Interviewer: The target is the small subunit of an archaeal exodeoxyribonuclease VII: MMTMNDKRYTDNIHRIEEIISQLDAGKLPPEEAKKLFGTAKNLIEECEAILNSYSGIIEEMSFVSAGT

The starting nanobody, numbered sequentially along its chain, is: QVQLQESGGGLVQPGGSLRLSCAASGFVFALASMSWVRQAPGEGREWVSYIVPLTGSTYYADSVKGRFTIARDNVKNTLYLLMDSLKSDDTAVYYCARFRPFLLRPPRPSGDAVWGQGTQVTVSS

Computed backbone of the complex, before any changes:
């Protein structure tokens, strides 16, 4: 069952991915980089809140090992 | 080029302790979603622990909660797994892995996973 929180989580992950790619490239002015660090941290905290509203966070994490 | 090298494995008695290290290079370590994964003989790979980039939140598989601690040293670009109260069920090859851009739900949209070569942990009387 998909919920609005699942869409928010997925959207936040994509935004975090974009920000981390920009920071990892190392081409940003220091002030812009600092702003993006803050934004990414807030998005990660929101993702943590979404997952904490679900039970079984470790069971969702075990999905990563499904490539066995 | 992303490189991961695990070390610190060995043979220990039940109830013993080990500290695993993972030396990392080729990426901004503080921004990385890092995890420990283990594979016992004849089994699939099992997530053990991970650490979230930026916030530094840590998460553990139920089988290791209260016994294992993940830690990150951003100065040395090294990930650690402190293992206490080891049991025979902990016998496995332990890998560190970098999942990009992975966070709390690692299988999506993680397309990038880099693994080290692994370090053997054997818990035997």
């Amino acid at each position: 069952m998909m919920t609005m929180n699942d869409k928010r989580y997925t959207d936040n992950i994509h935004r975090i991915e974009e920000i981390i790619s920009q920071l990892d490239a190392g081409k940003l002015p220091p002030e812009e980089a600092k702003k993006l660090f803050g934004t990414a941290k807030n998005l990660i905290e929101e993702c943590e809140a979404i997952l904490n509203s679900y039970s079984g966070i470790i069971e969702e994490m075990s999905f990563v090992s499904a490539g066995t | 080029q992303v490189q991961l090298q695990e070390s610190g494995g060995g043979l220990v008695q039940p109830g013993g302790s080990l500290r695993l290290s993972c030396a990392a290079s080729g990426f901004v370590f503080a921004l990385a979603s890092m995890s420990w994964v283990r594979q016992a003989p004849g089994e699939g790979r099992e997530w053990v622990s991970y650490i979230v980039p930026l916030t530094g939140s840590t998460y553990y598989a139920d089988s290791v909660k209260g016994r294992f601690t993940i830690a990150r040293d951003n100065v040395k670009n090294t990930l650690y797994l402190l293992m206490d109260s080891l049991k025979s069920d902990d016998t496995a090859v332990y890998y560190c892995a970098r999942f990009r851009p992975f966070l709390l739900r690692p299988p999506r949209p993680s397309g990038d996973a880099v693994w080290g070569q692994g370090t053997q942990v054997t818990v035997s009387s």

Designer: All structures and effects on binding here are computed predictions, not measurements.

Interviewer: After V28N in CDR1, how well is this binder predicted to bind?

Designer: Probably about as well as before. The binder's V28 makes a backbone hydrogen bond to target D24, whereas asparagine only grazes that residue in a shifted pose. The bond seems dispensable here, and the starting design remains the parent.

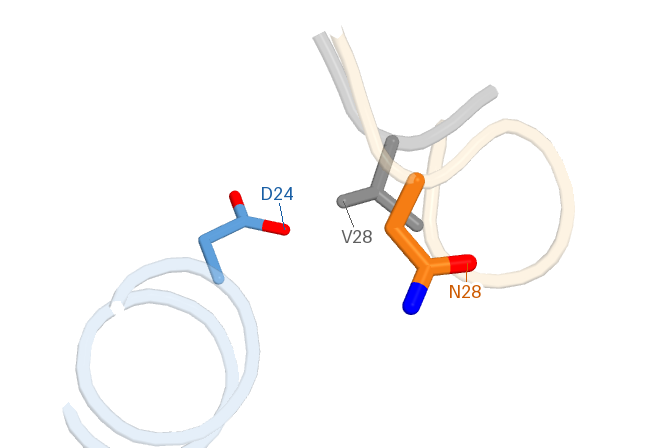
V28N beside target D24, with the old side chain gray, the new one orange and the target's residues blue. The close-ups each come from a single predicted structure, whose polar contacts are dashed; the text goes by what most predictions agree on, which may be fewer bonds.

Interviewer: Would the design with L31K, P107L and R108W be expected to bind less well than the parent?

Designer: Yes, weaker binding is predicted. In CDR1, L31 rests against target I20 and F37, while the two CDR3 positions have no stable partner. The variant cannot be placed reliably. Putting a charge against that hydrophobic patch is a plausible cause, though L31K is not tested alone.

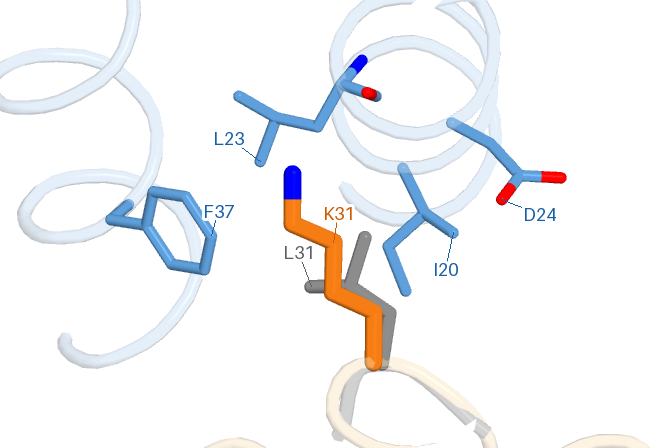
L31K, with the variant laid onto the parent's pose, near target I20, L23, D24 and F37.

Interviewer: True or false: the design with R98T and R100H is predicted to bind about as well as the parent?

Designer: False; it is predicted to bind worse. In the parent's CDR3, R98 brushes target D24 and R100 hydrogen-bonds to target S21. Removing two positive charges near an acidic helix may hurt, but without a trustworthy pose the contacts cannot settle it.

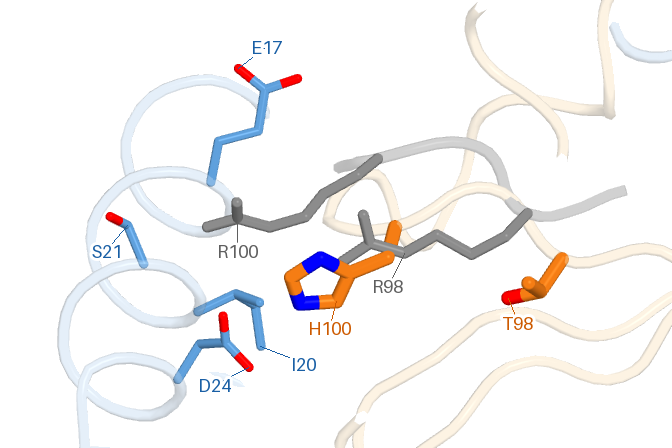
R100H and R98T with target E17, I20, S21 and D24.

Interviewer: What do P53L, P101I and P106L do to binding?

Designer: Nothing notable; predicted binding holds steady. Binder position 53 loses its faint touch on target I44, position 101 loosens against target E17, and position 106 still has no regular partner. As the pose shifts, binder L31 gains target A40 and binder L54 leaves target F37. These small changes may offset one another, and the parent stays.

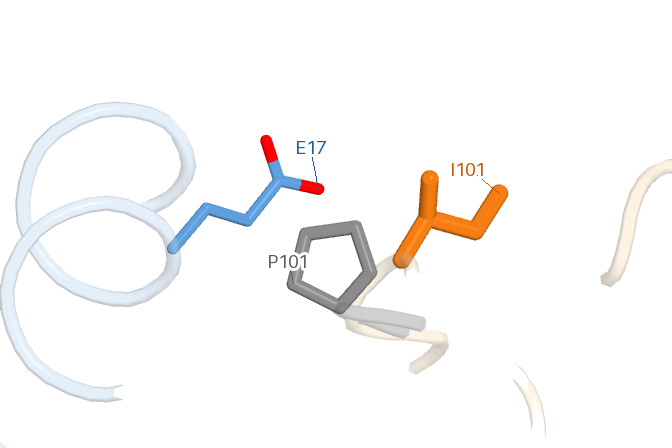
P101I beside target E17.

Interviewer: Is the design with V28Y and R108Y better than the parent, worse, or the same?

Designer: Better, by prediction, and it becomes the parent. The binder's Y28 keeps the backbone bond to target D24 and adds packing against target L23 and F37, hydrophobic partners that suit an aromatic ring. The pose moves, and binder R100 gains a salt bridge to D24. Binder Y108 makes no lasting contact, so position 28 looks the likelier contributor, although neither substitution is isolated.

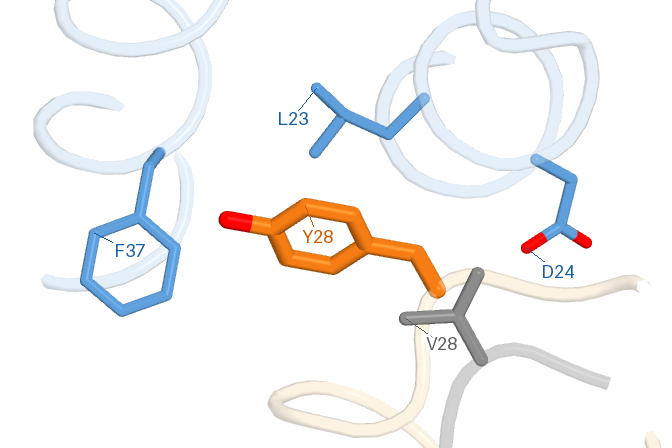
V28Y with target L23, D24 and F37.

Interviewer: Would Y28T, P101R and F102P together make predicted binding weaker or stronger?

Designer: Weaker, the prediction says. Binder T28 adds a hydrogen bond to target D24 but gives up target L23. Binder R101 meets target I13 and forms a salt bridge with target E17, while neighboring R100 loses its polar links.

The parent's F102 lies against target I16, I20 and I44, with a backbone hydrogen bond to E17. Proline reaches only I13 and I16 and loses that bond, as might be expected of a residue without a backbone NH.

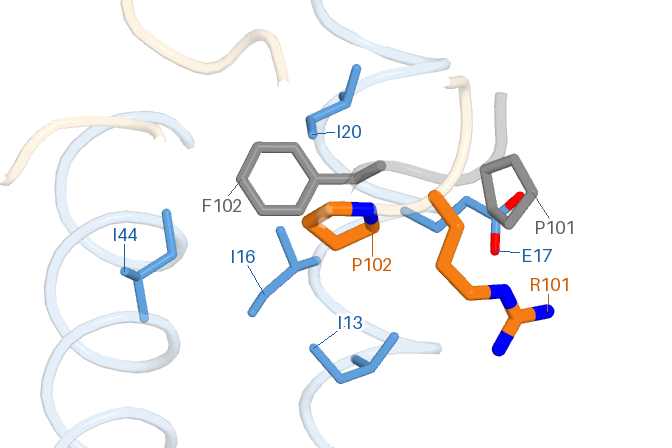
F102P and P101R with target I13, I16, E17, I20 and I44.

Interviewer: After V52P, R100K and R105K, how well is the binder expected to bind?

Designer: Probably about as well as the parent, which is kept. Binder V52 hardly meets target E48, so proline has little to lose there. Binder K100 drops arginine's links to target E17, S21 and D24, and binder K105 loses the salt bridge to target E48 and only skims target L51. Packing by binder L54 and P101 also thins. The contacts do not explain why so much loss is tolerated, but those salt bridges appear optional.

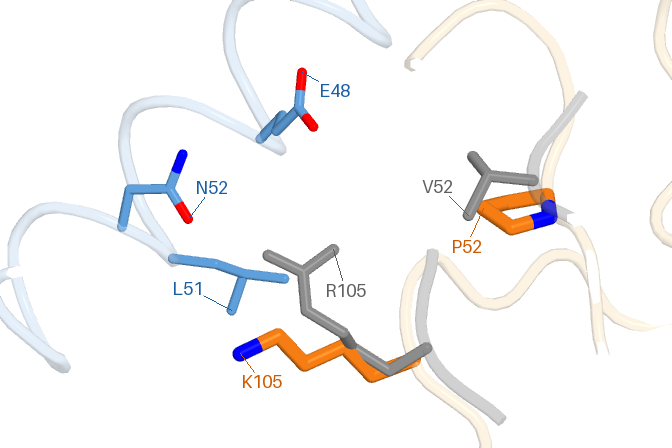
R105K and V52P with target E48, L51 and N52.

Interviewer: Would the design with P101N and R105L be expected to bind less well than the parent?

Designer: Yes, weaker binding is expected. Binder N101 scarcely reaches target E17, where proline packs. Binder L105 keeps target L51 and trades the bridge to target E48 for contact with target M61. The binder's T55 and S57 gain hydrogen bonds to E48, while its R100 loses its polar links. Similar losses are tolerated in the previous design, so the cause is unclear.

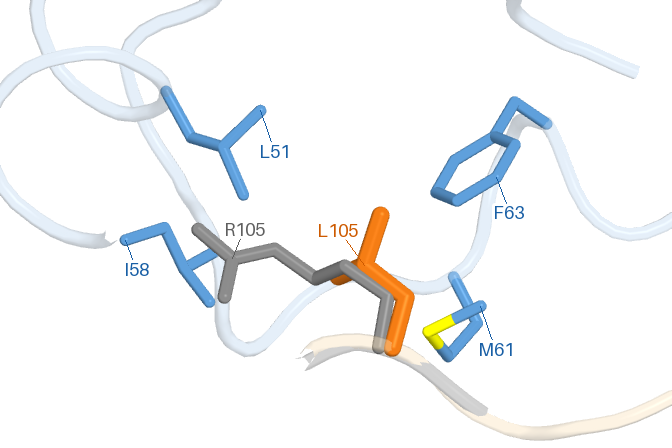
R105L, with the parent laid onto the new pose, near target L51, I58, M61 and F63.

Interviewer: True or false: P101R alone leaves modelled binding about equal to the parent's?

Designer: False; predicted binding is far better, and this is the new parent. Like proline, the binder's R101 packs against target E17, but it adds a salt bridge. Binder R100 loses its links to target E17, S21 and D24, which suggests that position 101 is the more useful place for the charge. It also points to Y28T, F102P or both as the trouble in the earlier design containing P101R.

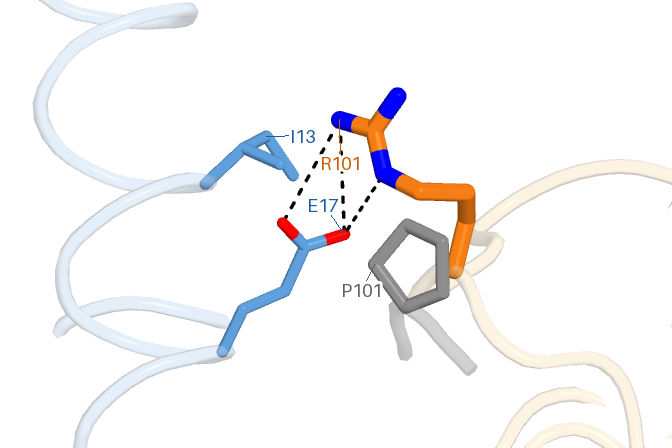
P101R with target I13 and E17.

Interviewer: What do F102L and Y108E do to binding?

Designer: They are predicted to weaken it greatly. Binder L102 retains target I16 and E17, including the backbone bond, but no longer spans to target I20 and I44. Binder Y108, which touches target S65 in this parent, becomes a glutamate with no stable partner, and binder L104 loses target E48. An added negative charge may be unwelcome near this acidic target, so the drop cannot be pinned on the missing phenyl ring.

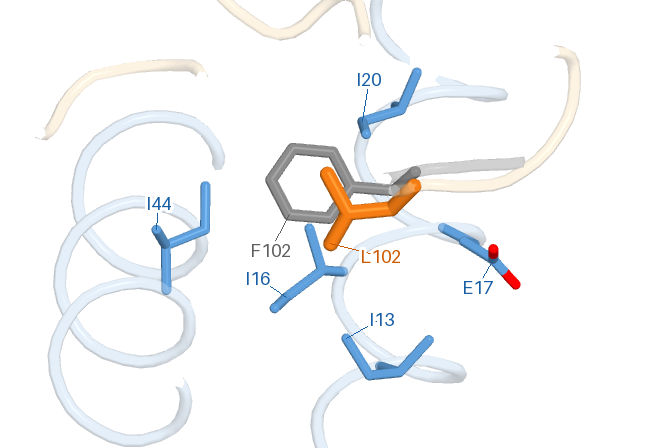
F102L with target I13, I16, E17, I20 and I44.

Interviewer: Is the design with Y28V, L54V and Y108R better, worse, or the same?

Designer: Better in the prediction, so all three carry forward. In a shifted pose, binder V28 reaches target L23, D24 and F37 just as tyrosine does. In CDR2, the shorter V54 keeps target K41 and I44 and exchanges F37 for E45. The binder's A30, L31 and T55 gain packing on target F37, A40 and E45, respectively.

Binder R108 gives up target S65, and binder R105 loses its bridge to target E48. Since positions 28 and 108 simply regain their starting residues, V54 may be what helps the binder settle, but that is an inference.

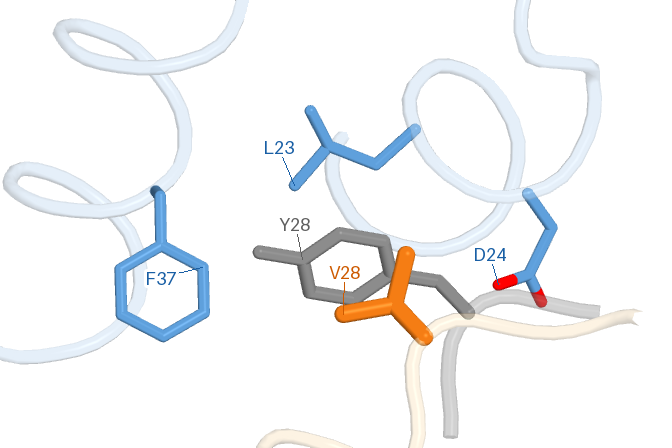
Y28V with target L23, D24 and F37.

Interviewer: Is the design with V54I, R98S and L104I predicted to bind more weakly than the parent, or more strongly?

Designer: Much more weakly, by the prediction. Binder I54 picks up target I20 and F37 while leaving E45, and binder S98 loses the salt bridge that arginine now makes with target D24. The pose changes, and binder V28 loses target L23, D24 and F37, with binder L31 taking over the first two. Binder I104 keeps leucine's partners, target Y9, C47, E48 and L51, though its branching could fit them differently. Any of the three may contribute.

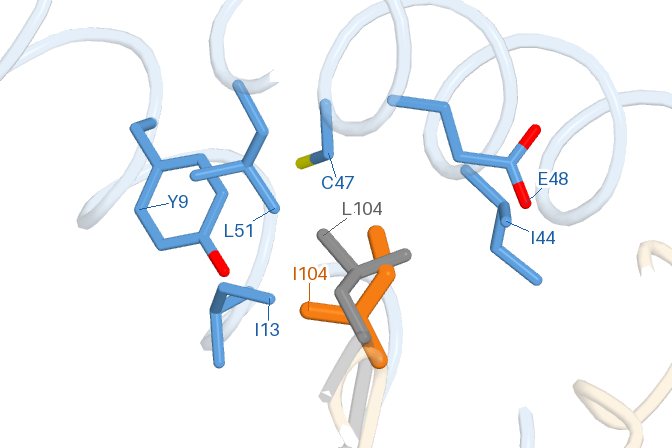
L104I with target Y9, I13, I44, C47, E48 and L51.

Interviewer: After P53S, T55N and L104Y, how well is the binder predicted to bind?

Designer: Probably far less well than before, and no dependable pose emerges. In the parent, P53 only brushes target I44, T55 lies against target E45 and hydrogen-bonds to target E48, and L104 nestles among target Y9, C47, E48 and L51. Tyrosine may be too bulky for that site, or the CDR2 substitutions may disturb their loop.

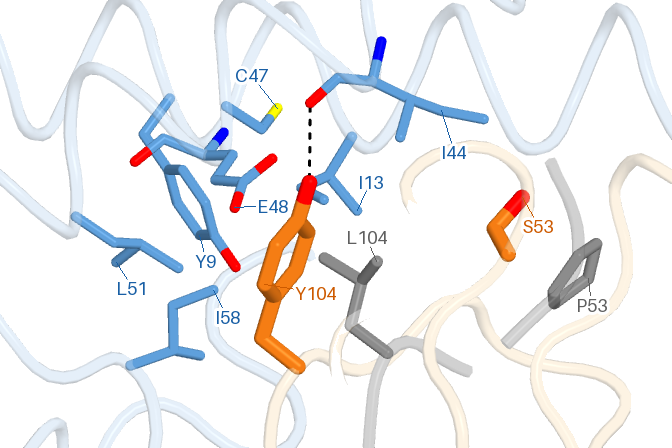
L104Y and P53S with target residues including Y9, I44, C47, E48 and L51.

Interviewer: Would the F102V design be expected to bind less well than the parent?

Designer: No, comparable binding is predicted, and the parent stays. Binder V102 loses target I20 and I44, gains I13, and keeps I16 and the backbone bond to E17. Binder L104 also slips off target Y9. The aromatic ring thus seems unnecessary here, which casts more suspicion on Y108E in the earlier pairing with F102L, although the parents differ.

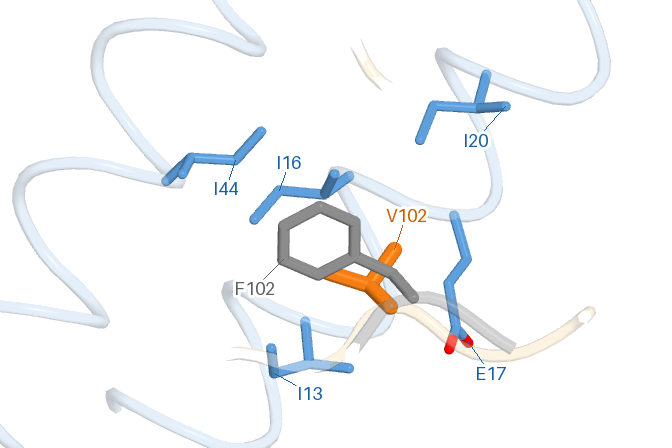
F102V with target I13, I16, E17, I20 and I44.

Interviewer: True or false: the design with A30S and P53I is expected to bind about as well as the parent?

Designer: False; its modelled binding is far worse. Binder S30 still meets target F37, binder I53 loses a marginal contact with target I44, and the binder's V54 and T55 both come off target E45. A hydroxyl may suit F37 poorly, or isoleucine may reshape CDR2. Yet P53L is tolerated in an earlier combination, and these modest changes do not fully explain so large a drop.

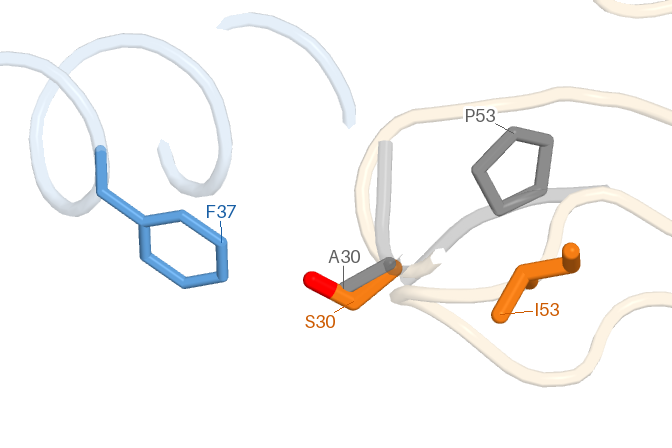
A30S and P53I with target F37.

Interviewer: What does V54K do to binding?

Designer: It sharply weakens predicted binding. Binder K54 still touches target K41 and E45 but leaves I44. The pose shifts, and the binder's T55 and S57 lose their hydrogen bonds to target E48, while its R105 regains a salt bridge there. A long, positive side chain beside the target's own lysine plausibly unsettles CDR2.

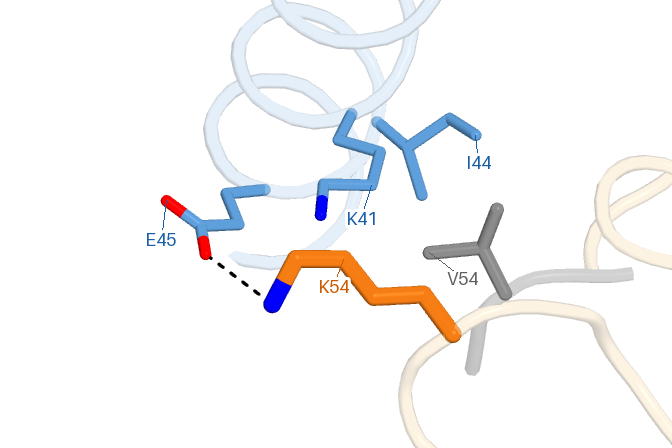
V54K with target K41, I44 and E45.

Interviewer: Which design ranks best overall?

Designer: The parent formed by Y28V, L54V and Y108R. It differs from the start only by L54V and P101R and is predicted to bind far better.

Its sequence is: QVQLQESGGGLVQPGGSLRLSCAASGFVFALASMSWVRQAPGEGREWVSYIVPVTGSTYYADSVKGRFTIARDNVKNTLYLLMDSLKSDDTAVYYCARFRRFLLRPPRPSGDAVWGQGTQVTVSS

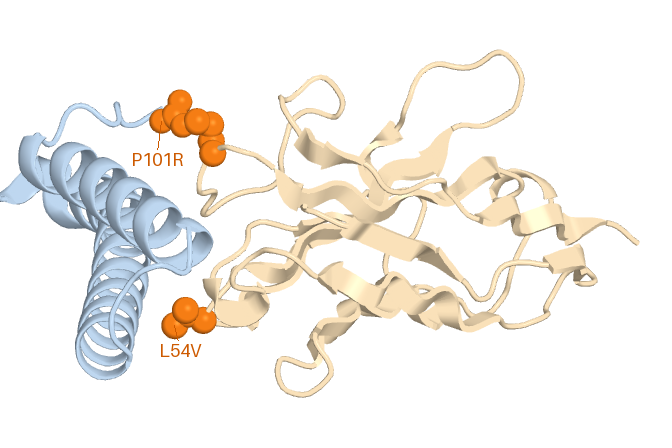
The whole final complex, with the target pale blue, the binder pale orange and the side chains that differ from the start as orange spheres.

Interviewer: What does this target want from a binder?

Designer: The predictions favor hydrophobic packing along its helices, with polar partners for its acidic residues. The clearest preference is arginine at binder position 101, paired with target E17. Position 102 accepts phenylalanine or valine, both keeping the backbone bond to E17, while binder L104 fills the site by target Y9, C47 and L51.

In CDR1, valine or tyrosine at 28, together with A30 and L31, covers the patch around target F37. In CDR2, a compact valine at 54 suits target K41, I44 and E45, with binder T55 and S57 hydrogen-bonding to target E48. Binder R98 pairs with target D24.

The predictions argue most directly against lysine at binder position 54. Less certainly, because the substitutions come in groups, they disfavor charge at 31, proline at 102, a bulky ring at 104, glutamate at 108, losing R98, and combining A30S with P53I.